How does a small protein grip a surface where exposed hydrophobic side chains lie among arginines and lysines that repel positive charge and prefer to stay wet? That is the problem posed by this site on the ribonuclease P protein component from Alphaproteobacteria.

The target sequence is: MDTLKKRSEFLAVAKGGRLGRRAFVVQGLNRDSDDASRVGYTVTKKTGNSVMRSRIKRRLRAAVAELAPEDIPQKADFVLVARDSALTLPFEKIVADLKSGLSQVLDPQTPRGRGKPRRQGSQPNRNSAGNRGKSS

The starting minibinder, 79 residues long, is: DPDISDEEIRALAEKNIAETREALDEDDPERAAFERLTMMALLEIQVEDGLLDDRFLDEVERRYDELKAEYEARKAAAQ

Co-folded model of the target and the binder:
């Protein structure tokens, strides 16, 4: 799987689907092109020092490398945003969470908050915002 | 990058802050944490490449911290 490198690509994927796992948040975006799928890795500075962040990225890259080609959705861009547990979660669980997360994040029914779906023709459920009371 | 301007980044941050507040108002701190994490990661990439002022990153982080503190105070008071 190829690597995301351009920042416009990271920004575009950030507007796509989002799905939480224990060691990472996965973001995903279907492309209209026929290019191979790509993945980017991000670890914020609050997650750890430079040594820890490099180790986290290495663990996530290795987990992606464990995926069979059939486990990777085609024609999509993904970003993995590491969470604190990325250093400690067993590697096999990271791989399992990737296998399920990459396909689920692209599913139009995956929750994305209250916005409209990104794909034309899809309809979210009607909002729950009616006249529900609001806390202060 | 011609695809994304400084104005668009700022607007995206404001929208995400508003969505984070909405998640906390709905008592969904996990969704709020997802919004914050993904937005902060995006801004840090922009700062690293010199396309965004580090002070703006600090300002946005401060606003997320305030939302979290307000939420935690509300939860503590409700106990």
């Amino acid at each position: 799987m190829d690597t995301l490198k351009k920042r416009s690509e990271f920004l575009a994927v950030a507007k796509g689907g989002r799905l939480g796992r224990r060691a990472f948040v996965v973001q995903g975006l279907n492309r209209d092109s026929d290019d191979a799928s790509r993945v980017g890795y991000t670890v914020t500075k609050k997650t750890g020092n430079s040594v820890m962040r490099s180790r986290i990225k290495r663990r996530l890259r290795a987990a992606v490398a464990e995926l069979a080609p059939e486990d990777i959705p085609q024609k999509a861009d993904f970003v993995l945003v590491a969470r604190d547990s990325a250093l400690t979660l067993p590697f096999e669980k990271i791989v399992a969470d990737l296998k399920s997360g990459l396909s689920q994040v692209l599913d139009p029914q995956t929750p994305r908050g209250r916005g409209k779906p990104r794909r034309q023709g899809s309809q979210p459920n009607r909002n729950s915002a009616g006249n529900r009371g609001k806390s202060s | 990058d011609p695809d994304i301007s400084d104005e668009e980044i700022r607007a995206l941050a404001e929208k995400n802050i508003a969505e984070t507040r909405e998640a906390l108002d709905e008592d969904d701190p996990e969704r709020a944490a997802f919004e914050r994490l993904t937005m902060m990661a995006l801004l840090e990439i922009q700062v690293e490449d010199g396309l965004l002022d580090d002070r703006f990153l600090d300002e946005v982080e401060r606003r997320y911290d305030e939302l979290k503190a307000e939420y935690e105070a509300r939860k503590a008071a409700a106990q």

All structures and binding changes here come from computer predictions rather than measurements. Each candidate is made from, and compared with, the best design so far. Mutations always belong to the binder.

Q: Phe34, on the binder's second helix, rests against target Gly20 and Val25. What does Phe34Asp do?

A: Predicted affinity rises sharply, and the mutation is kept. Asp34 still touches Val25 and forms a salt bridge with target Arg83, so charge pairing probably outweighs the lost ring. Binder Glu8 and Glu19 also gain bridges to target Lys15 and Arg112.

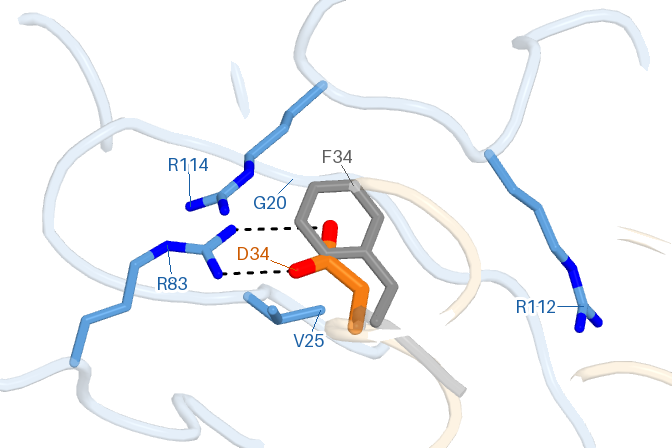
Phe34Asp near target Gly20, Val25 and Arg83, with the old side chain gray, the new one orange and target residues blue. In every panel, a dashed line is a polar contact in that particular model; the text follows the consensus of the predictions, so the two can differ.

Q: Asp1 contacts target Arg7 and Ser8, while Thr38 lies against target Val25, Gln27 and Val81. Glu44 touches target Thr44 and Lys45, hydrogen-bonding to the latter's backbone. What follows from Asp1Gln, Thr38Asn and Glu44Gln?

A: Computed binding goes far down. The binder shifts, Gln1 has no lasting contact, and Gln44 lacks the backbone bond. Asn38 trades its packing for a hydrogen bond to Gln27. Any of these losses could be responsible.

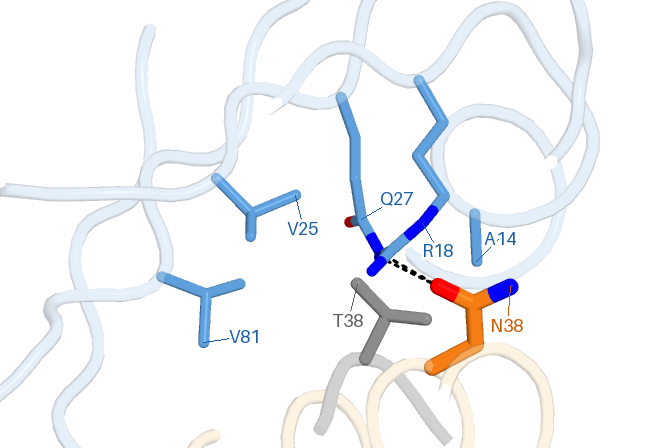
Thr38Asn near target Val25, Gln27 and Val81.

Q: What if Glu44Leu alone replaces the glutamate bonded to target Lys45?

A: This is expected to hurt badly. Leucine still touches target Thr44 and Lys45 in a shifted pose, but its side chain cannot hydrogen-bond. Packing alone seems insufficient here.

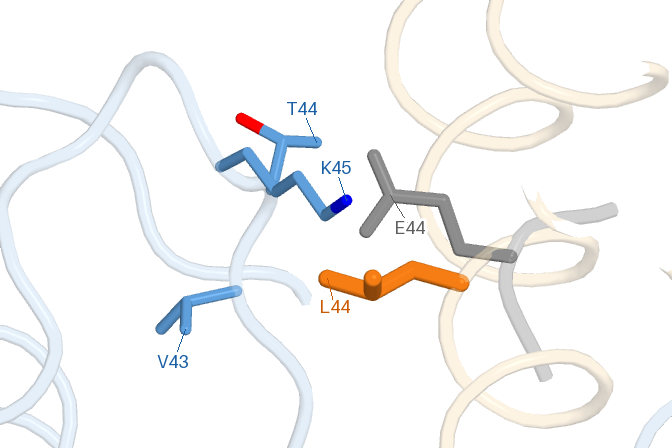
Glu44Leu beside target Val43, Thr44 and Lys45.

Q: Glu35 forms salt bridges with target Arg18 and Arg112. How does Glu35Asn fare?

A: Predicted affinity rises, making this the best design so far. Asn35 hydrogen-bonds to Arg18, though its salt bridges vanish, as does binder Glu19's to Arg112. A shorter, neutral group may fit better, but the contacts do not clearly explain the gain.

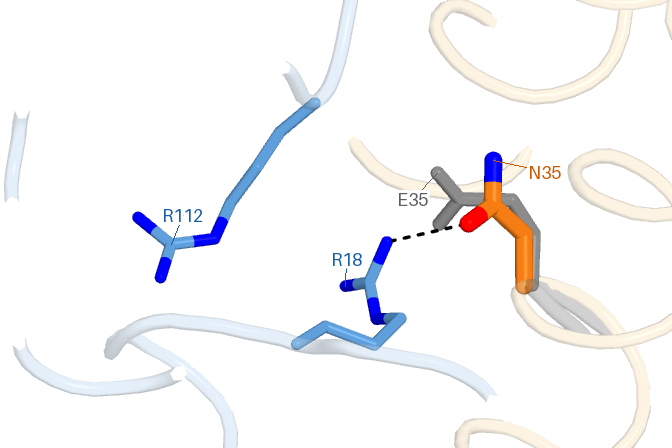
Glu35Asn with target Arg18 and Arg112.

Q: Gln46 only grazes target Arg7. What happens with Gln46Leu?

A: Computed binding goes down steeply. The binder cannot be placed reliably, leaving no contacts to explain why.

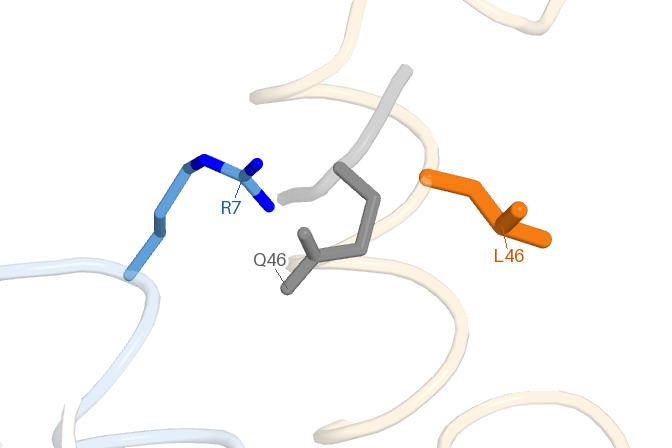
Gln46Leu near target Arg7, overlaid on the earlier design's pose.

Q: Thr38 hydrogen-bonds to target Arg18 and sits against the target's strands. Ile45 touches target Arg7, Phe10 and Thr42, while Leu52 has no regular partner. What do Thr38Trp, Ile45Asp and Leu52Arg bring?

A: Predicted affinity falls a long way. Trp38 reaches target Ala14 and bonds to Gln27 in place of Arg18. Asp45 keeps only Thr42, through a hydrogen bond, and Arg52 stays unengaged. Losing hydrophobic contact with Phe10 is a plausible cost, though it is not isolated.

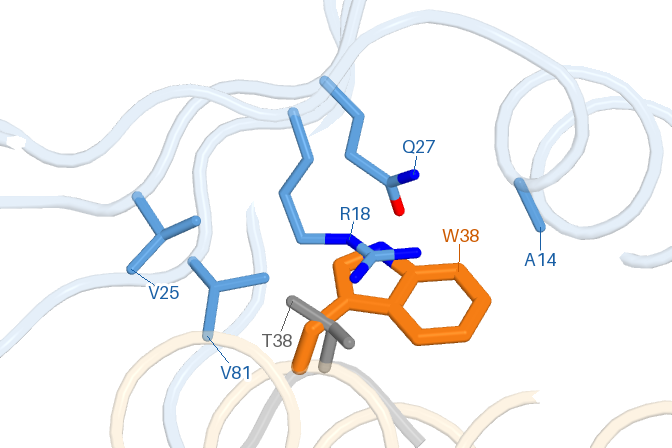
Thr38Trp among target Ala14, Arg18, Gln27 and Val81.

Q: Glu44 lies against target Thr44 and bonds to the Lys45 backbone. How does Glu44Tyr compare?

A: It is expected to hurt greatly. The ring spreads across target Val43, Thr44 and Lys45, but the backbone bond disappears. Broader contact apparently cannot replace it.

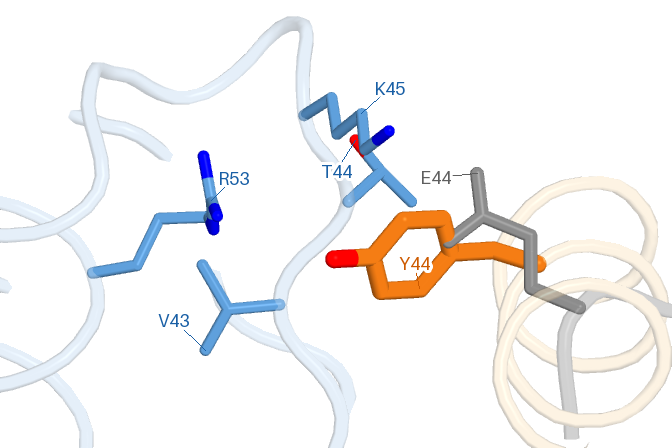
Glu44Tyr beside target Val43, Thr44 and Lys45.

Q: Ile4 touches target Arg7, Ser8 and Leu11, Leu12 touches target Lys15, and Glu44 holds its backbone bond. What about Ile4Thr, Leu12Tyr and Glu44Arg?

A: Computed binding goes down sharply. In an altered pose, Tyr12 hydrogen-bonds to target Arg18 and the Ala14 backbone, but Thr4 disengages. Arg44 loses the backbone bond and approaches target Lys46. Repulsion and lost contacts may outweigh whatever tyrosine adds.

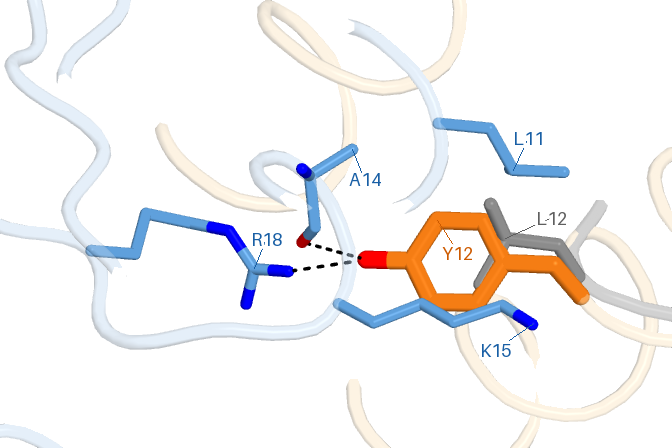
Leu12Tyr with target Leu11, Ala14, Lys15 and Arg18.

Q: Ala41 brushes target Thr42, Thr44 and Val81. What is the effect of Ala41Asn?

A: Predicted affinity falls heavily. Asn41 hydrogen-bonds to Thr42, but the binder moves and its Thr38 loses the bond to target Arg18. The space probably suits a smaller side chain.

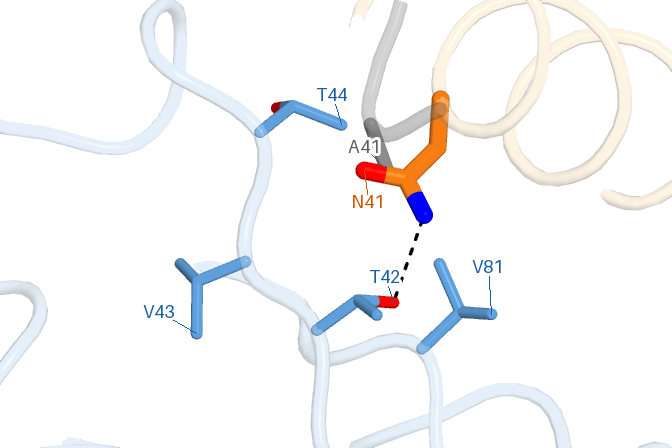
Ala41Asn among target Thr42, Thr44 and Val81.

Q: Glu22 has no lasting target contact, Asp34 pairs with target Arg83, and Asn35 bonds to target Arg18. How do Glu22His, Asp34Tyr and Asn35His perform?

A: Together they are expected to hurt substantially. His22 remains free and His35 keeps the Arg18 bond, though binder Thr38 loses its own. Tyr34 adds packing but swaps the salt bridge for a hydrogen bond. As with phenylalanine, this suggests that position 34 prefers an acid to a ring.

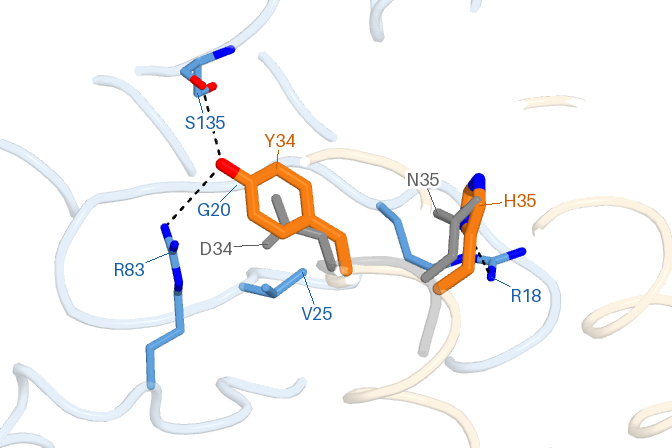
Asp34Tyr and Asn35His near target Arg18, Gly20, Val25 and Arg83.

Q: Met40 lightly contacts target Thr44. What does Met40Ile change?

A: Computed binding stays about level, so methionine remains. Isoleucine sits more fully against Thr44 and the pose adjusts, with no evident benefit.

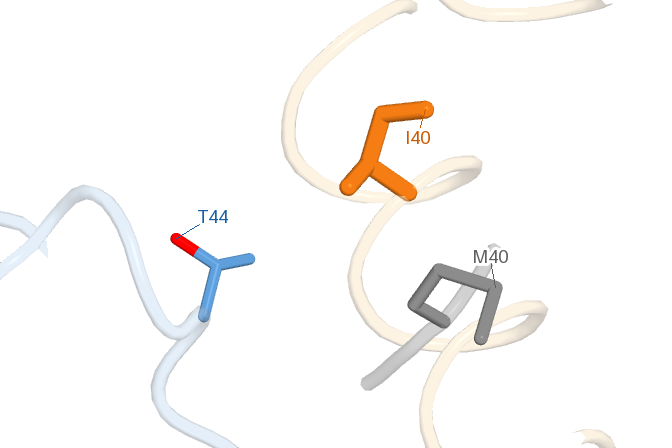
Met40Ile beside target Thr44.

Q: Glu26 has no regular partner, Asn35 bonds to target Arg18, and Glu48 skims target Lys45. What comes of Glu26Arg, Asn35Arg and Glu48Ile?

A: Predicted affinity falls steeply. Neither Arg26 nor Ile48 engages the target, and Arg35 puts a positive charge beside Arg18 where there was a hydrogen bond. That repulsion likely contributes.

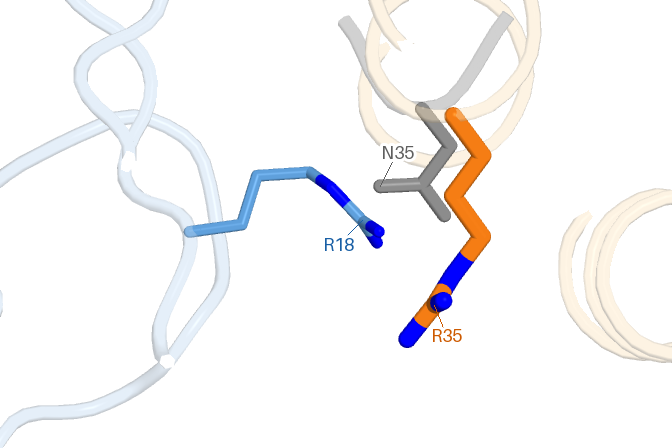
Asn35Arg beside target Arg18.

Q: Glu26 and Asp27 make no consistent target contact, whereas Glu44 bonds to target Lys45. What happens with Glu26Leu, Asp27Glu and Glu44Lys?

A: Computed binding goes far down, and no dependable pose emerges. Lys44 is a reasonable suspect, given the nearby target lysines and the other results at this position, but its share is unknown.

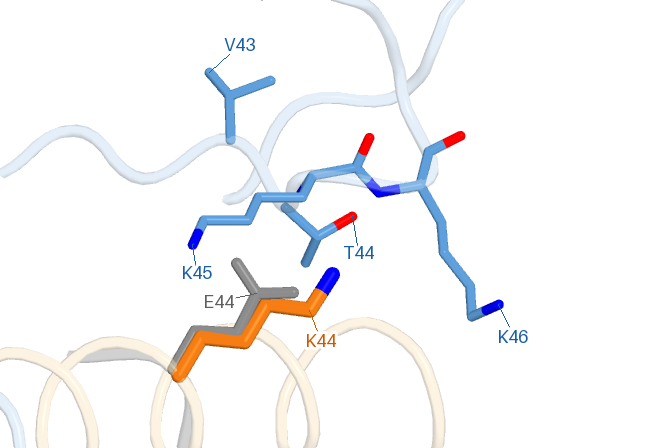
Glu44Lys near target Thr44, Lys45 and Lys46, overlaid on the earlier design's pose.

Q: Glu22 is unengaged, Gln46 grazes target Arg7, and Leu51 leans on that same arginine. How do Glu22Asp, Gln46Leu and Leu51Lys fare?

A: The combination is expected to help, and all three mutations are carried forward. Leu46 and Lys51 both lie against Arg7, binder Asp49 gains a salt bridge to it, and Asp22 stays free. Closer packing may steady the arginine for pairing. Since Gln46Leu alone does so poorly, its effect appears to depend on the accompanying mutations.

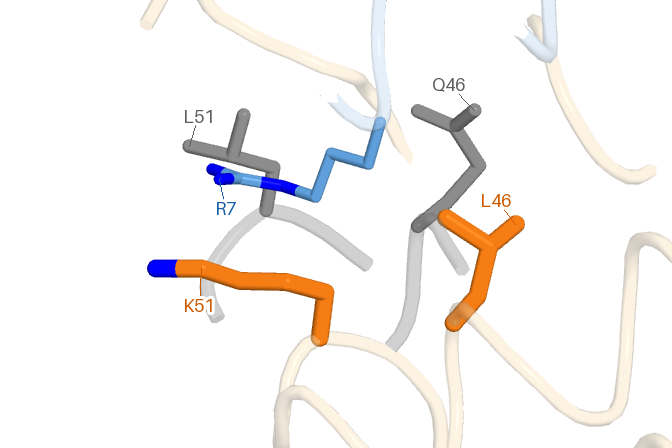
Gln46Leu and Leu51Lys around target Arg7.

Q: Asp1 touches target Lys6 and Arg7 and hydrogen-bonds to Ser8. Ile4 rests on target Arg7, Ser8 and Leu11, and Asn16 brushes target Arg18. What do Asp1Leu, Ile4Lys and Asn16Asp do?

A: Predicted affinity falls. Asp16 gains a salt bridge to Arg18, but the pose changes and both Leu1 and Lys4 let go. Releasing the binder's N-terminal loop probably costs more than the bridge returns.

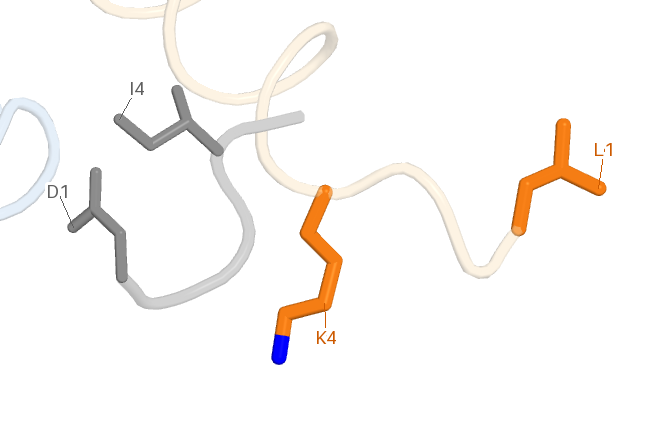
Asp1Leu and Ile4Lys, with the old binder overlaid on the new pose.

Q: Asp28, in a binder loop, lightly touches target Arg112, Gly113 and Arg114. What follows from Asp28Tyr?

A: Computed binding goes down greatly, and the binder's placement becomes uncertain. A small acid may suit these arginines or support the loop's shape, but no new contacts are available to confirm either idea.

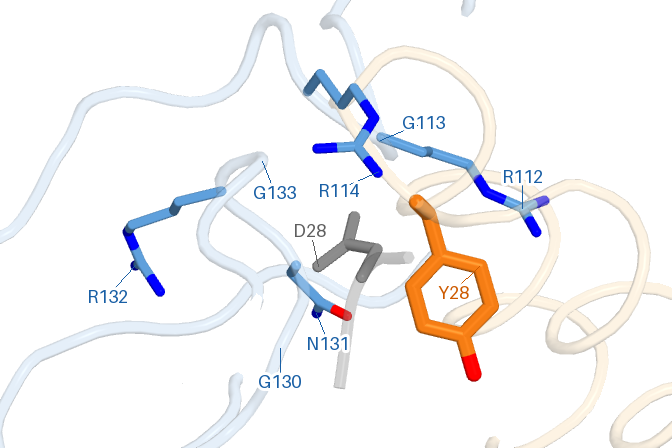
Asp28Tyr near target Arg112, Gly113 and Arg114, overlaid on the earlier design's pose.

Q: Pro29 begins the binder's second helix and has no persistent target contact. How does Pro29Ala fare?

A: It is expected to hurt severely, with no trustworthy pose. Contacts do not explain this, though proline's rigid ring may help set the start of the helix.

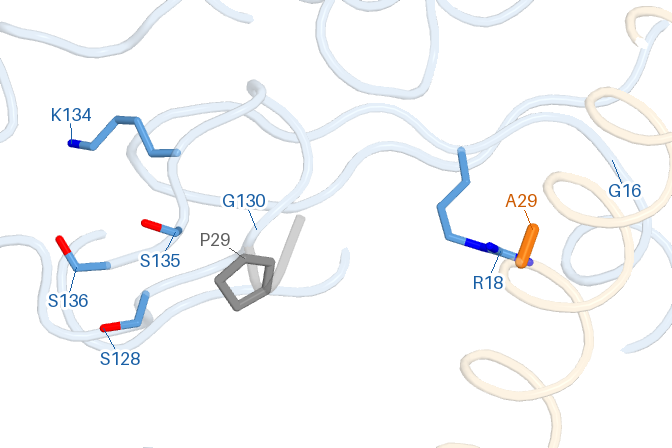
Pro29Ala with target Gly16, Arg18 and Gly130, overlaid on the earlier design's pose.

The best design overall carries Glu22Asp, Phe34Asp, Glu35Asn, Gln46Leu and Leu51Lys. Its predicted affinity is far above that of the start, and its interface is modelled with confidence.

Its sequence is: DPDISDEEIRALAEKNIAETRDALDEDDPERAADNRLTMMALLEILVEDGKLDDRFLDEVERRYDELKAEYEARKAAAQ

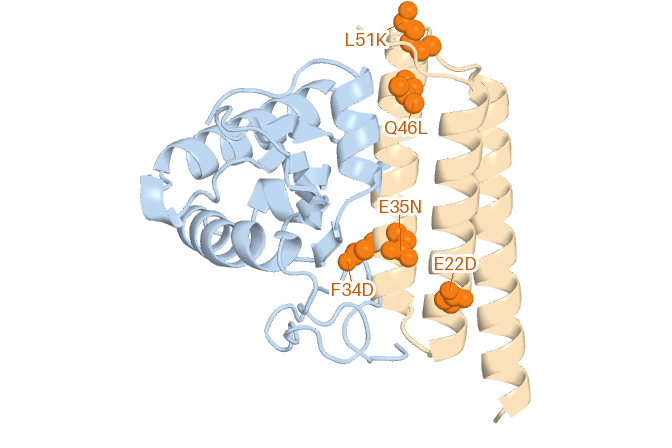
The whole final complex, with the target pale blue, the binder pale orange and side chains that differ from the start as orange spheres.

The predictions favor a binder whose second helix carries the interface. Its hydrophobic Leu37, Leu42 and Ile45 cover target Val81, Leu11 and Phe10, with compact Thr38 and small Ala41 alongside. Around that center, they favor specific polar partners: an acid at binder position 34 for target Arg83, a short neutral amide at 35 for target Arg18, and glutamate at 44 for the backbone of target Lys45. Binder Leu46, Asp49 and Lys51 gather around target Arg7 and are best treated as a set, while binder Asp1 and Ile4 hold the N-terminal loop nearby.

The same predictions argue against positive charges beside target Arg18 or Lys46, and against replacing binder Glu44, enlarging Ala41 or giving up hydrophobic packing for an extra polar bond. They also favor keeping binder Asp28 and Pro29, however little these touch the target.